# Fitting a nanobody to an aromatic ring hydroxylase

How does a binder accommodate a negative charge set among greasy side chains? This site on a bacterial aromatic ring hydroxylase, formed mostly by loops, mixes glutamates with leucines, prolines and aromatic rings. Covering the hydrophobic groups is favorable, but a carboxylate that loses its water needs polar partners in exchange.

The target sequence: MIHESTVLDALMDVIDPELGINIVDLGLIYGIEIDEEGDDRGISIQFTLTYPGCPVGDLIQSEIVRVVTEATGLPVGATIIWNPPWNMERMSEAARLELGYPI

The starting nanobody: QVQLVESGGGLVQPGGSLRLSCAASGFTFSLYAMNWYRQVPGQGLEWVTSIGLNGKTLYADSVKGRFTVSRDNPKSTVSLQMNSLKPEDTGVYYCMAIDIQNLGEVHWGQGTQVTVSS

Here is the predicted structure of the unmutated complex.
């Protein structure tokens, strides 16, 4: 059985290259759907970027698919979504401290 | 008014070096993550390197070991030292600033041309 935490741990290896922070701590992961059984076996990841038009969006998407596939052995799809828009409140406390934001 | 102005581009032979500079004005420079992108002829924008607020650097695999990014917050500048240049490094290099305190606000310079040719 694959827990959501297993997927999140793998996603922590994906770094937003523009900011140097992993995408989980940046709050870019909006949804994780795990289906281990049946005809629709796979993992669906919904994610966003810190701003529309980010040139590294395809790179991040490819890295999401790679690390989650390696961690789970399941087919993985990653879908970018823009609504609701990302905001800094989605960042973890650790990410805010690393970037110098007030807590 | 936010401005980013790149300089230091030019024509250089393979194996040569260039140092690009990006002068920033109109914002609190120390609160921005700074990036270099390049546009290679016939291709889209390629991320090259970043340097964060705390000085943490990341590099694309294609430039790691050859390029070094640095920032000088008192002078509001970011620099890119490019060594061992190859023809495939040819392109327009853009400085880009991210202000994540203003929810994904980004600013681009106009670019500087780097040409690596024998």
């Amino acid at each position: 059985m694959i827990h959501e935490s297993t997927v999140l741990d793998a996603l922590m290896d994906v770094i937003d290259p523009e900011l140097g922070i992993n995408i989980v701590d940046l709050g870019l992961i909006y949804g994780i759907e795990i289906d281990e059984e049946g005809d629709d076996r796979g993992i669906s990841i919904q994610f966003t970027l810190t701003y529309p038009g980010c040139p590294v969006g395809d790179l991040i998407q490819s890295e999401i698919v790679r690390v989650v596939t390696e961690a789970t052995g399941l087919p993985v799809g990653a879908t970018i979504i823009w609504n609701p828009p990302w905001n800094m409140e989605r960042m973890s406390e650790a990410a805010r401290l690393e970037l110098g934001y007030p807590i | 008014q936010v401005q980013l102005v790149e300089s230091g581009g030019g024509l250089v032979q393979p194996g040569g070096s260039l140092r690009l500079s990006c002068a920033a004005s109109g914002f609190t420079f120390s609160l921005y993550a700074m990036n270099w992108y390049r546009q290679v002829p016939g291709q889209g924008l390629e991320w090259v390197t970043s340097i964060g607020l705390n000085g943490k650097t990341l590099y694309a695999d294609s430039v790691k070991g050859r390029f070094t990014v640095s920032r000088d917050n008192p002078k509001s500048t970011v620099s890119l030292q490019m060594n061992s240049l190859k023809p495939e490094d040819t392109g327009v290099y853009y400085c880009m600033a991210i202000d994540i305190q203003n929810l994904g606000e980004v600013h681009w310079g106009q670019g500087t041309q780097v040409t690596v040719s024998s």

Nothing here is measured in a laboratory: the structures are predicted, and each effect is judged from a model's assessment of the interface. Residues are numbered sequentially along each chain, without an antibody numbering scheme. Each mutant is built on, and compared with, the best design so far, called the template.

At the start, the binder's Asn35, Tyr37 and Ser50 gather around the target's Glu18. Framework residues cover the target's Pro17, Pro55 and Val56, while the binder's Lys56 pairs with the target's Glu98.

## CDR3 and its neighbors

What happens if CDR3 takes two mutations, isoleucine 98 to arginine and isoleucine 100 to valine? Predicted binding is improved, and this mutant becomes the template. Ile98 offered only hydrocarbon to the target's Glu18 and Leu19. Arg98 keeps the Leu19 contact, forms a salt bridge with Glu18, hydrogen bonds to the target's Thr50 and lies against its Tyr51. Val100 covers less than isoleucine did, but retains the target's Leu99 and makes a backbone hydrogen bond to its Tyr101. Charge pairing is an attractive explanation, although the two mutations arrive together.

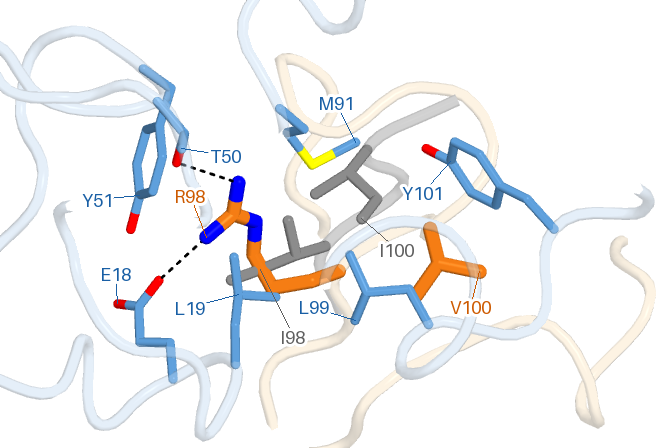
Isoleucine 98 to arginine and isoleucine 100 to valine near the target's Glu18, Thr50 and Tyr101, with old side chains gray, new ones orange and target residues blue. Throughout, dashed lines are the polar contacts of just the one model drawn; a bond that most other predictions lack is treated as absent in the text.

What about leucine 53 to isoleucine, glutamine 101 to alanine and glutamate 105 to proline? The mutant ranks worse. Ile53 and Ala101 move closer to the target's Leu99 and Tyr101, respectively, and position 105 has no lasting contact either way. However, the binder's Asn35 loses its hydrogen bond to the target's Glu18 backbone, and Val100 shifts off Leu99. Proline may be reshaping CDR3, but that is an inference.

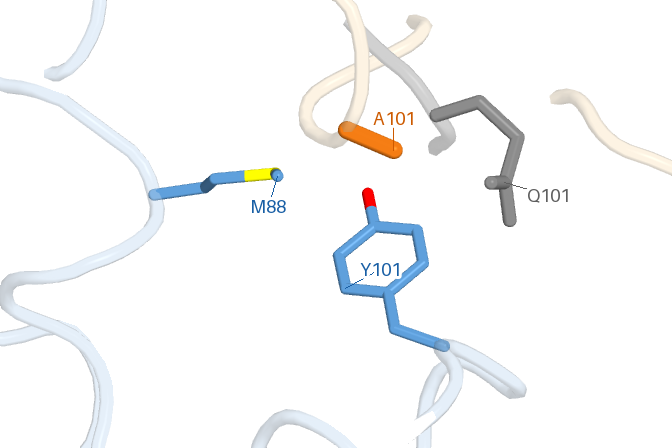
Glutamine 101 to alanine beside the target's Met88 and Tyr101.

Suppose we change leucine 58 to glycine, valine 100 to threonine and leucine 103 to proline? Predicted binding is sharply reduced. Gly58 gives up the target's Pro17, and Thr100 loses its Leu99. Where Leu103 touched the target's Leu19, Trp86 and Met91, proline reaches only Trp86. Each mutation removes hydrophobic contact, so the cost may be shared.

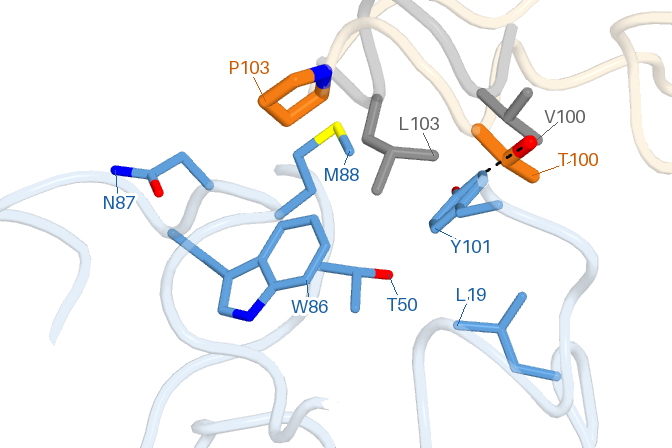
Leucine 103 to proline and valine 100 to threonine near the target's Leu19, Trp86 and Tyr101, with the old binder laid onto the new pose.

How does the model treat glutamine 101 to tryptophan with glycine 104 to glutamine? Predicted binding is essentially unchanged, so the template stays. Both original residues only graze the target. Trp101 now rests on the target's Tyr101 and Pro102, and Gln104 hydrogen bonds to its Trp86 backbone. Added contacts need not bring a net gain.

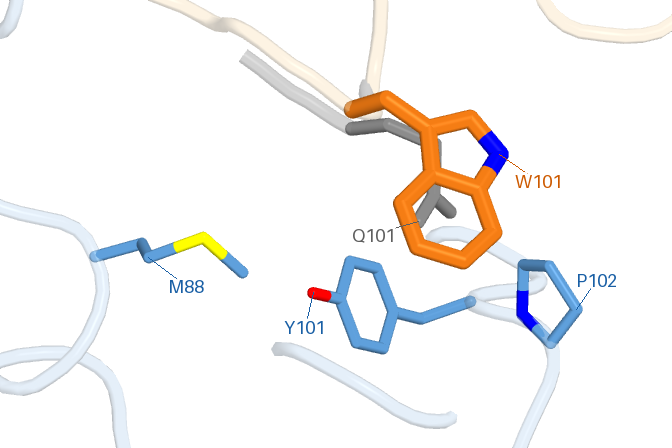
Glutamine 101 to tryptophan with the target's Met88, Tyr101 and Pro102.

What if leucine 53 to isoleucine is paired with arginine 98 to isoleucine? The pair is predicted to be harmful. Ile53 again meets the target's Leu99, but Ile98 can neither form the salt bridge with the target's Glu18 nor hydrogen bond to its Thr50. The Asn35 bond to the Glu18 backbone also disappears. This supports a role for arginine without fully isolating it.

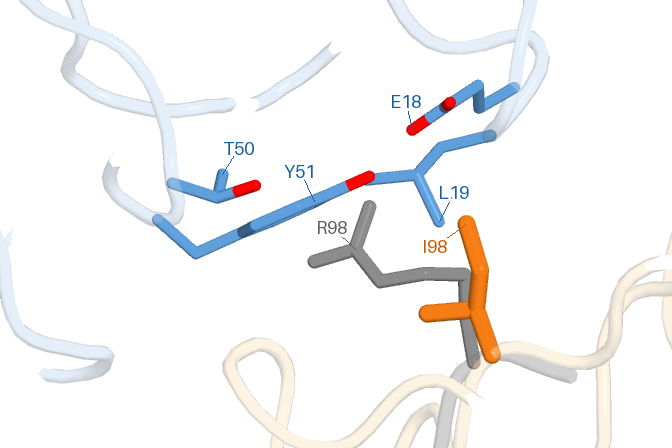
Arginine 98 to isoleucine among the target's Glu18, Leu19, Thr50 and Tyr51.

## Where CDR1 meets the other loops

What follows from alanine 33 to glycine alone? The mutant ranks far worse. Ala33 only brushes the target's Glu18 and Leu19, yet without its methyl group the binder's Asn35 loses the bond to the Glu18 backbone and Arg98 leaves Leu19. Glycine may loosen the local structure or leave a gap, since the small direct contact hardly accounts for so large an effect.

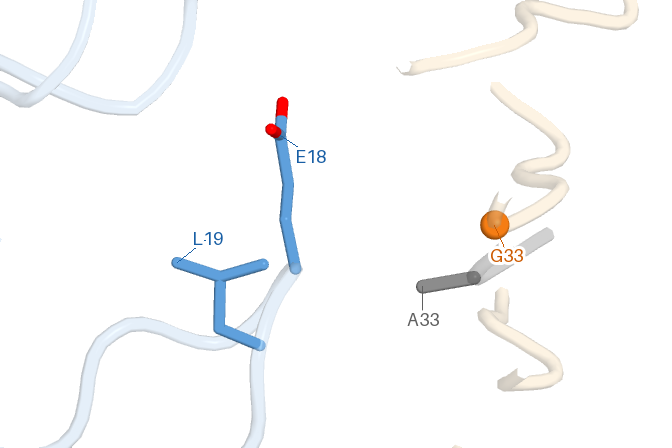
Alanine 33 to glycine beside the target's Glu18 and Leu19.

And alanine 33 to phenylalanine, together with leucine 58 to asparagine and leucine 103 to asparagine? Predicted binding is improved, and all three enter the template. Phe33 spans the target's Leu19, Leu99 and Tyr101, a hydrophobic patch well suited to an aromatic ring. Both asparagines touch the target only lightly, giving up the leucines' contacts. Elsewhere, the binder's Ser50 replaces Asn35 in bonding to the target's Glu18 backbone, Leu53 reaches Tyr101, and Asn54 bonds to the target's Glu98 backbone. Phenylalanine is the likeliest contributor, though it is not tested alone.

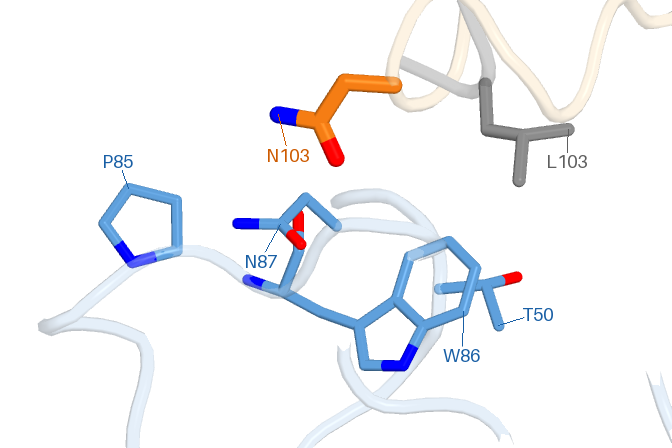
Leucine 103 to asparagine near the target's Thr50, Trp86 and Asn87, with the old binder laid onto the new pose.

Now what of phenylalanine 33 to glutamine, serine 50 to tyrosine and glycine 104 to alanine? The combination is predicted to be very harmful. The model cannot place this mutant reliably, so its contacts cannot be read. It lacks the ring that covered the target's Leu19, Leu99 and Tyr101, and carries a bulky tyrosine where serine fitted against the target's Glu18. Either could matter, and Ala104 cannot be excluded.

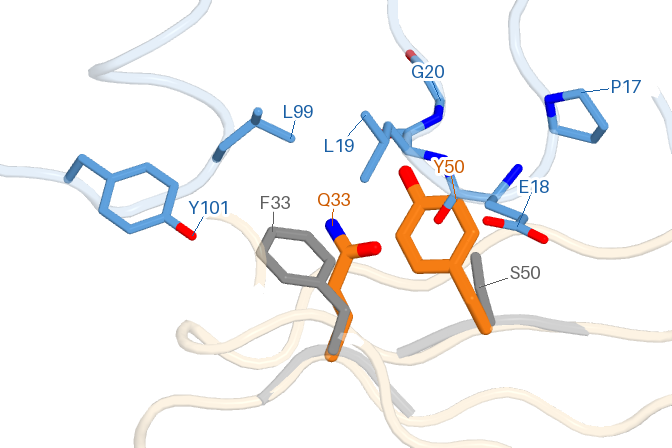
Phenylalanine 33 to glutamine and serine 50 to tyrosine near the target's Glu18, Leu19 and Tyr101, with the mutant laid onto the template's pose.

## Along CDR2

How do asparagine 54 to tyrosine, lysine 56 to threonine and glutamine 101 to tryptophan fare? Predicted binding is greatly reduced. Asn54 and Lys56 held the target's Glu98 through a backbone hydrogen bond and a salt bridge. Both links vanish, and the binder's Phe33 and Leu53 slip off the target's Tyr101. New contacts from Tyr54 and Trp101 to the target's Gly100 do not compensate. Since Trp101 was tolerated in an earlier mutant, suspicion falls on the CDR2 mutations.

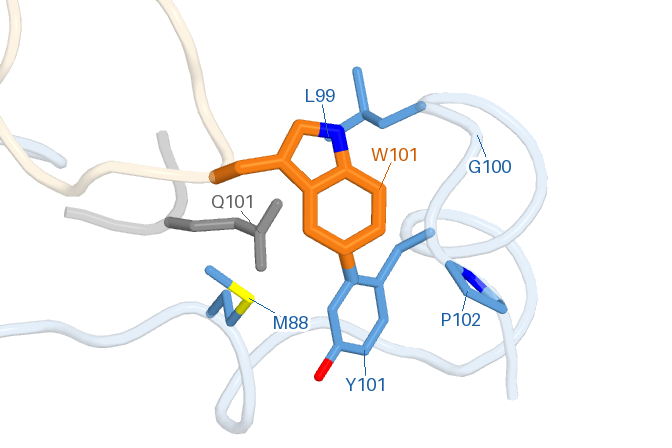
Glutamine 101 to tryptophan near the target's Met88, Gly100, Tyr101 and Pro102.

What does leucine 53 to isoleucine do by itself? It is predicted to be helpful, and the template adopts it. Leucine touched the target's Tyr101, whereas isoleucine, branching nearer the backbone, also meets its Gly100. The same mutation appeared in two mutants that ranked worse, but those carried other changes and lacked Phe33. A mutation's value can be hidden by its companions or depend on its template.

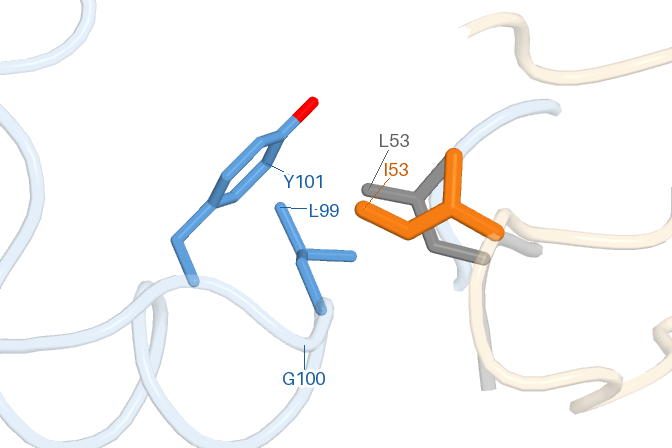
Leucine 53 to isoleucine beside the target's Leu99, Gly100 and Tyr101.

Does asparagine 58 to leucine make a difference? The mutant ranks about the same and is not kept. Asparagine skims the target's loop from Pro17 to Gly20, while leucine settles against Leu19 and Gly20. Closer contact here earns no clear benefit, which also suggests that Asn58 was not behind the earlier improvement.

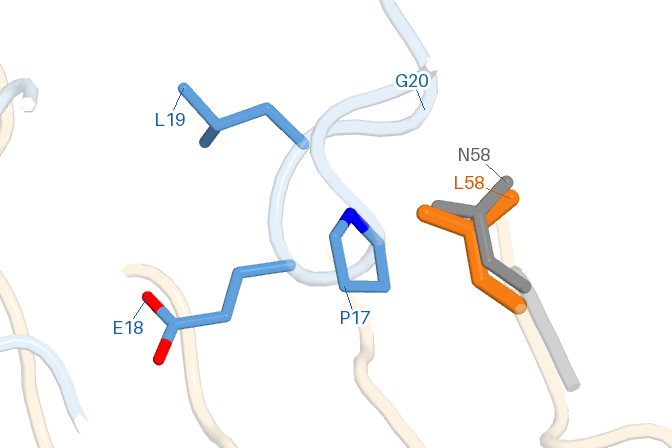
Asparagine 58 to leucine beside the target's Pro17, Glu18, Leu19 and Gly20.

## Around the target's Glu18 and Trp86

What if we combine serine 50 to histidine, arginine 98 to methionine and glutamine 101 to aspartate? This ranks far worse. His50 preserves the hydrogen bond to the target's Glu18 backbone. Met98 touches the target's Leu19 and Tyr51, but forfeits the Glu18 salt bridge and the bond to the target's Thr50, while Asp101 loses the target's Tyr101. Leaving Glu18 without its positive partner plausibly explains part of the drop.

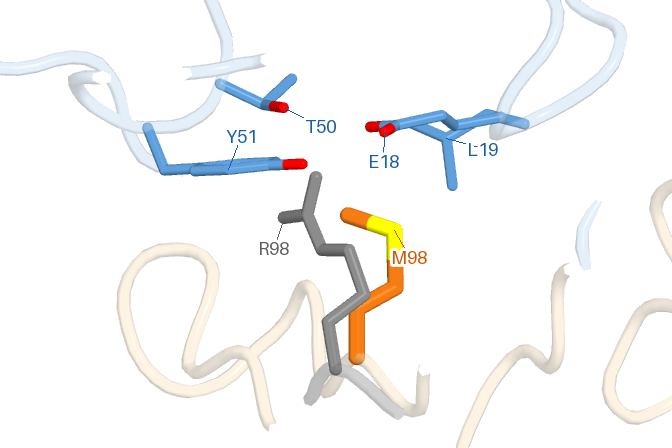
Arginine 98 to methionine among the target's Glu18, Leu19, Thr50 and Tyr51.

Where do asparagine 58 to lysine and asparagine 103 to glutamine leave us? The pair is predicted to be harmless but no better, and the template stands. Lys58 touches the target's Gly20 without forming a salt bridge. Gln103 loses the hydrogen bond that Asn103 makes in this template to the target's Trp86 backbone. Both positions appear to allow some variety.

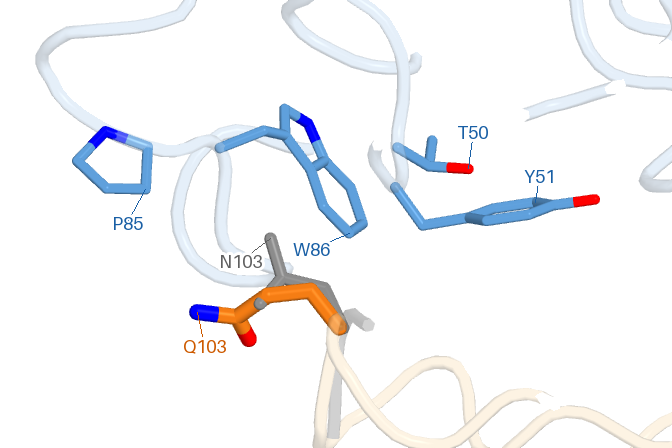
Asparagine 103 to glutamine near the target's Thr50, Tyr51, Pro85 and Trp86.

What is the effect of serine 50 to aspartate? Predicted binding is strongly reduced. Serine's hydroxyl can donate a hydrogen bond to the target's Glu18 backbone, which a charged aspartate side chain cannot do. That bond is lost, as is the contact between the binder's Asn35 and Glu18. Repulsion between neighboring carboxylates probably adds to the penalty.

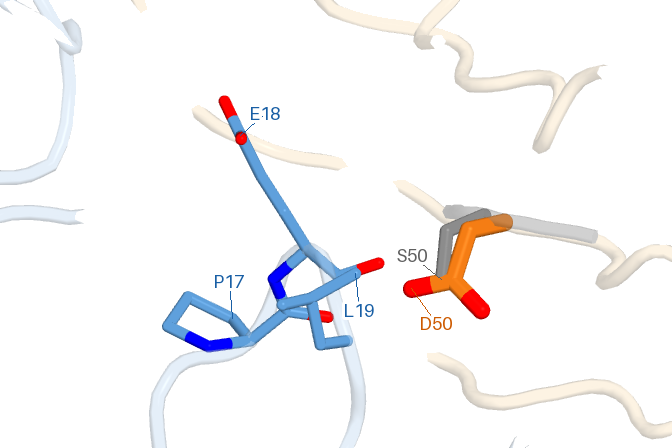
Serine 50 to aspartate beside the target's Pro17, Glu18 and Leu19.

How about asparagine 35 to tyrosine with glutamine 101 to lysine? Together they are predicted to be very harmful. Tyr35 still touches the target's Glu18, and Lys101 keeps the target's Met88 and Tyr101 while adding a backbone hydrogen bond. But the framework shifts: Tyr37 leaves the target's Val56, and Leu45 leaves its Pro55. The larger ring at 35 may be wedging the surfaces apart.

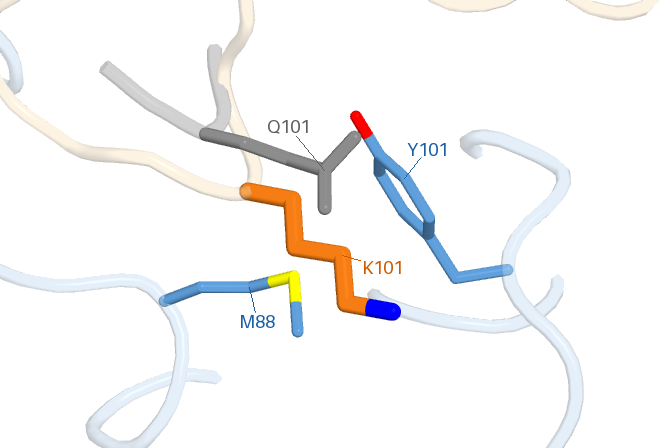
Glutamine 101 to lysine with the target's Met88 and Tyr101.

And asparagine 35 to arginine, asparagine 58 to arginine and valine 100 to isoleucine? The mutant ranks far worse, with no trustworthy arrangement of the complex. In the template, Asn35 sits against the target's Glu18 and Val100 against its Trp86. Position 58 has tolerated lysine, and the starting design carried Ile100, so crowding by Arg35 is a reasonable guess. An opposite charge may be of little use if it does not fit.

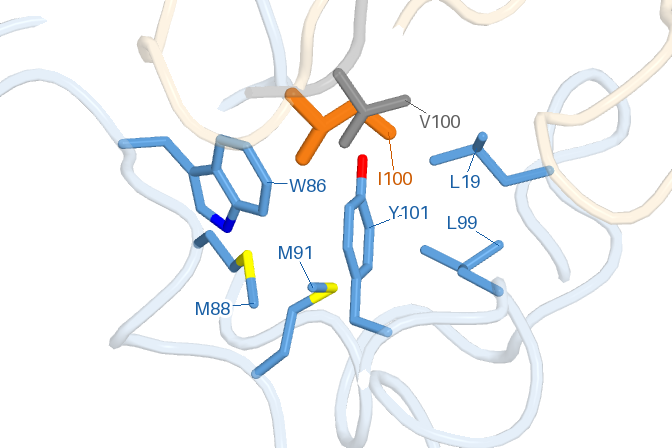
Valine 100 to isoleucine near the target's Leu19, Trp86, Met91 and Tyr101.

## Beside the target's Gly100 and Tyr101

What comes of isoleucine 53 to alanine? Predicted binding is much reduced. Alanine no longer reaches the target's Gly100 or Tyr101. The binder's Phe33 also loses Tyr101, and Ser50 loses its bond to the target's Glu18 backbone. Isoleucine therefore seems to support neighboring interactions as well as its own.

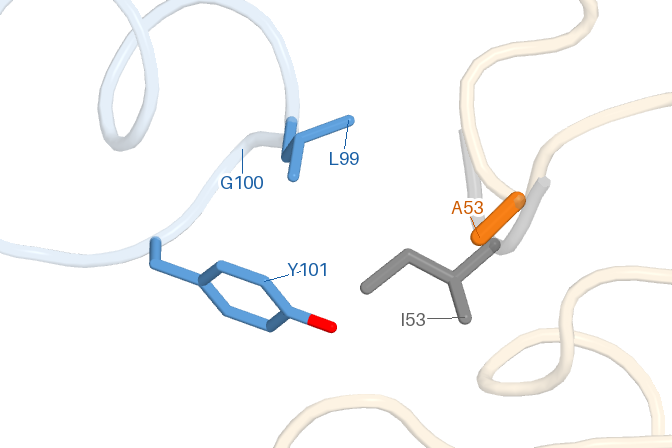
Isoleucine 53 to alanine beside the target's Leu99, Gly100 and Tyr101.

## What this target asks of a binder

The best design carries Phe33, Ile53, Asn58, Arg98, Val100 and Asn103. It ranks far better than the start, and its interface is predicted with confidence.

Its sequence: QVQLVESGGGLVQPGGSLRLSCAASGFTFSLYFMNWYRQVPGQGLEWVTSIGINGKTNYADSVKGRFTVSRDNPKSTVSLQMNSLKPEDTGVYYCMARDVQNNGEVHWGQGTQVTVSS

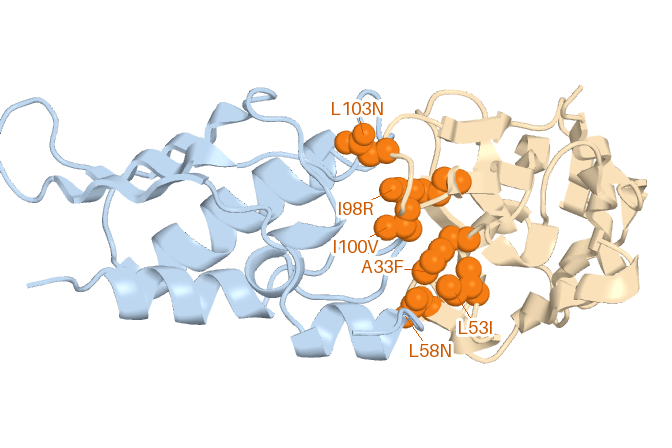
The final complex, with the target pale blue, the binder pale orange and side chains that differ from the start shown as orange spheres.

The predictions favor well-fitted polar partners for the target's Glu18: arginine at binder position 98, a small hydrogen bond donor at 50 and a compact asparagine at 35, alongside Tyr37. They also favor hydrophobic cover for the target's Leu19, Leu99, Gly100 and Tyr101, supplied by an aromatic ring at 33 and isoleucine at 53.

The best design retains Asn54 and Lys56 against the target's Glu98. Its framework residues Tyr37, Leu45, Trp47 and Trp108 cover the target's Pro17, Pro55 and Val56, although none is tested by mutation. Binder positions 58, 101, 103 and 104 appear more permissive, and extra contact there brings no clear predicted gain.

The clearest things to avoid, each tested alone, are glycine at 33, aspartate at 50 and alanine at 53. Combined mutations also argue, less directly, against bulky residues at 35 or 50, proline in CDR3, and removing the binder's partners for either target glutamate.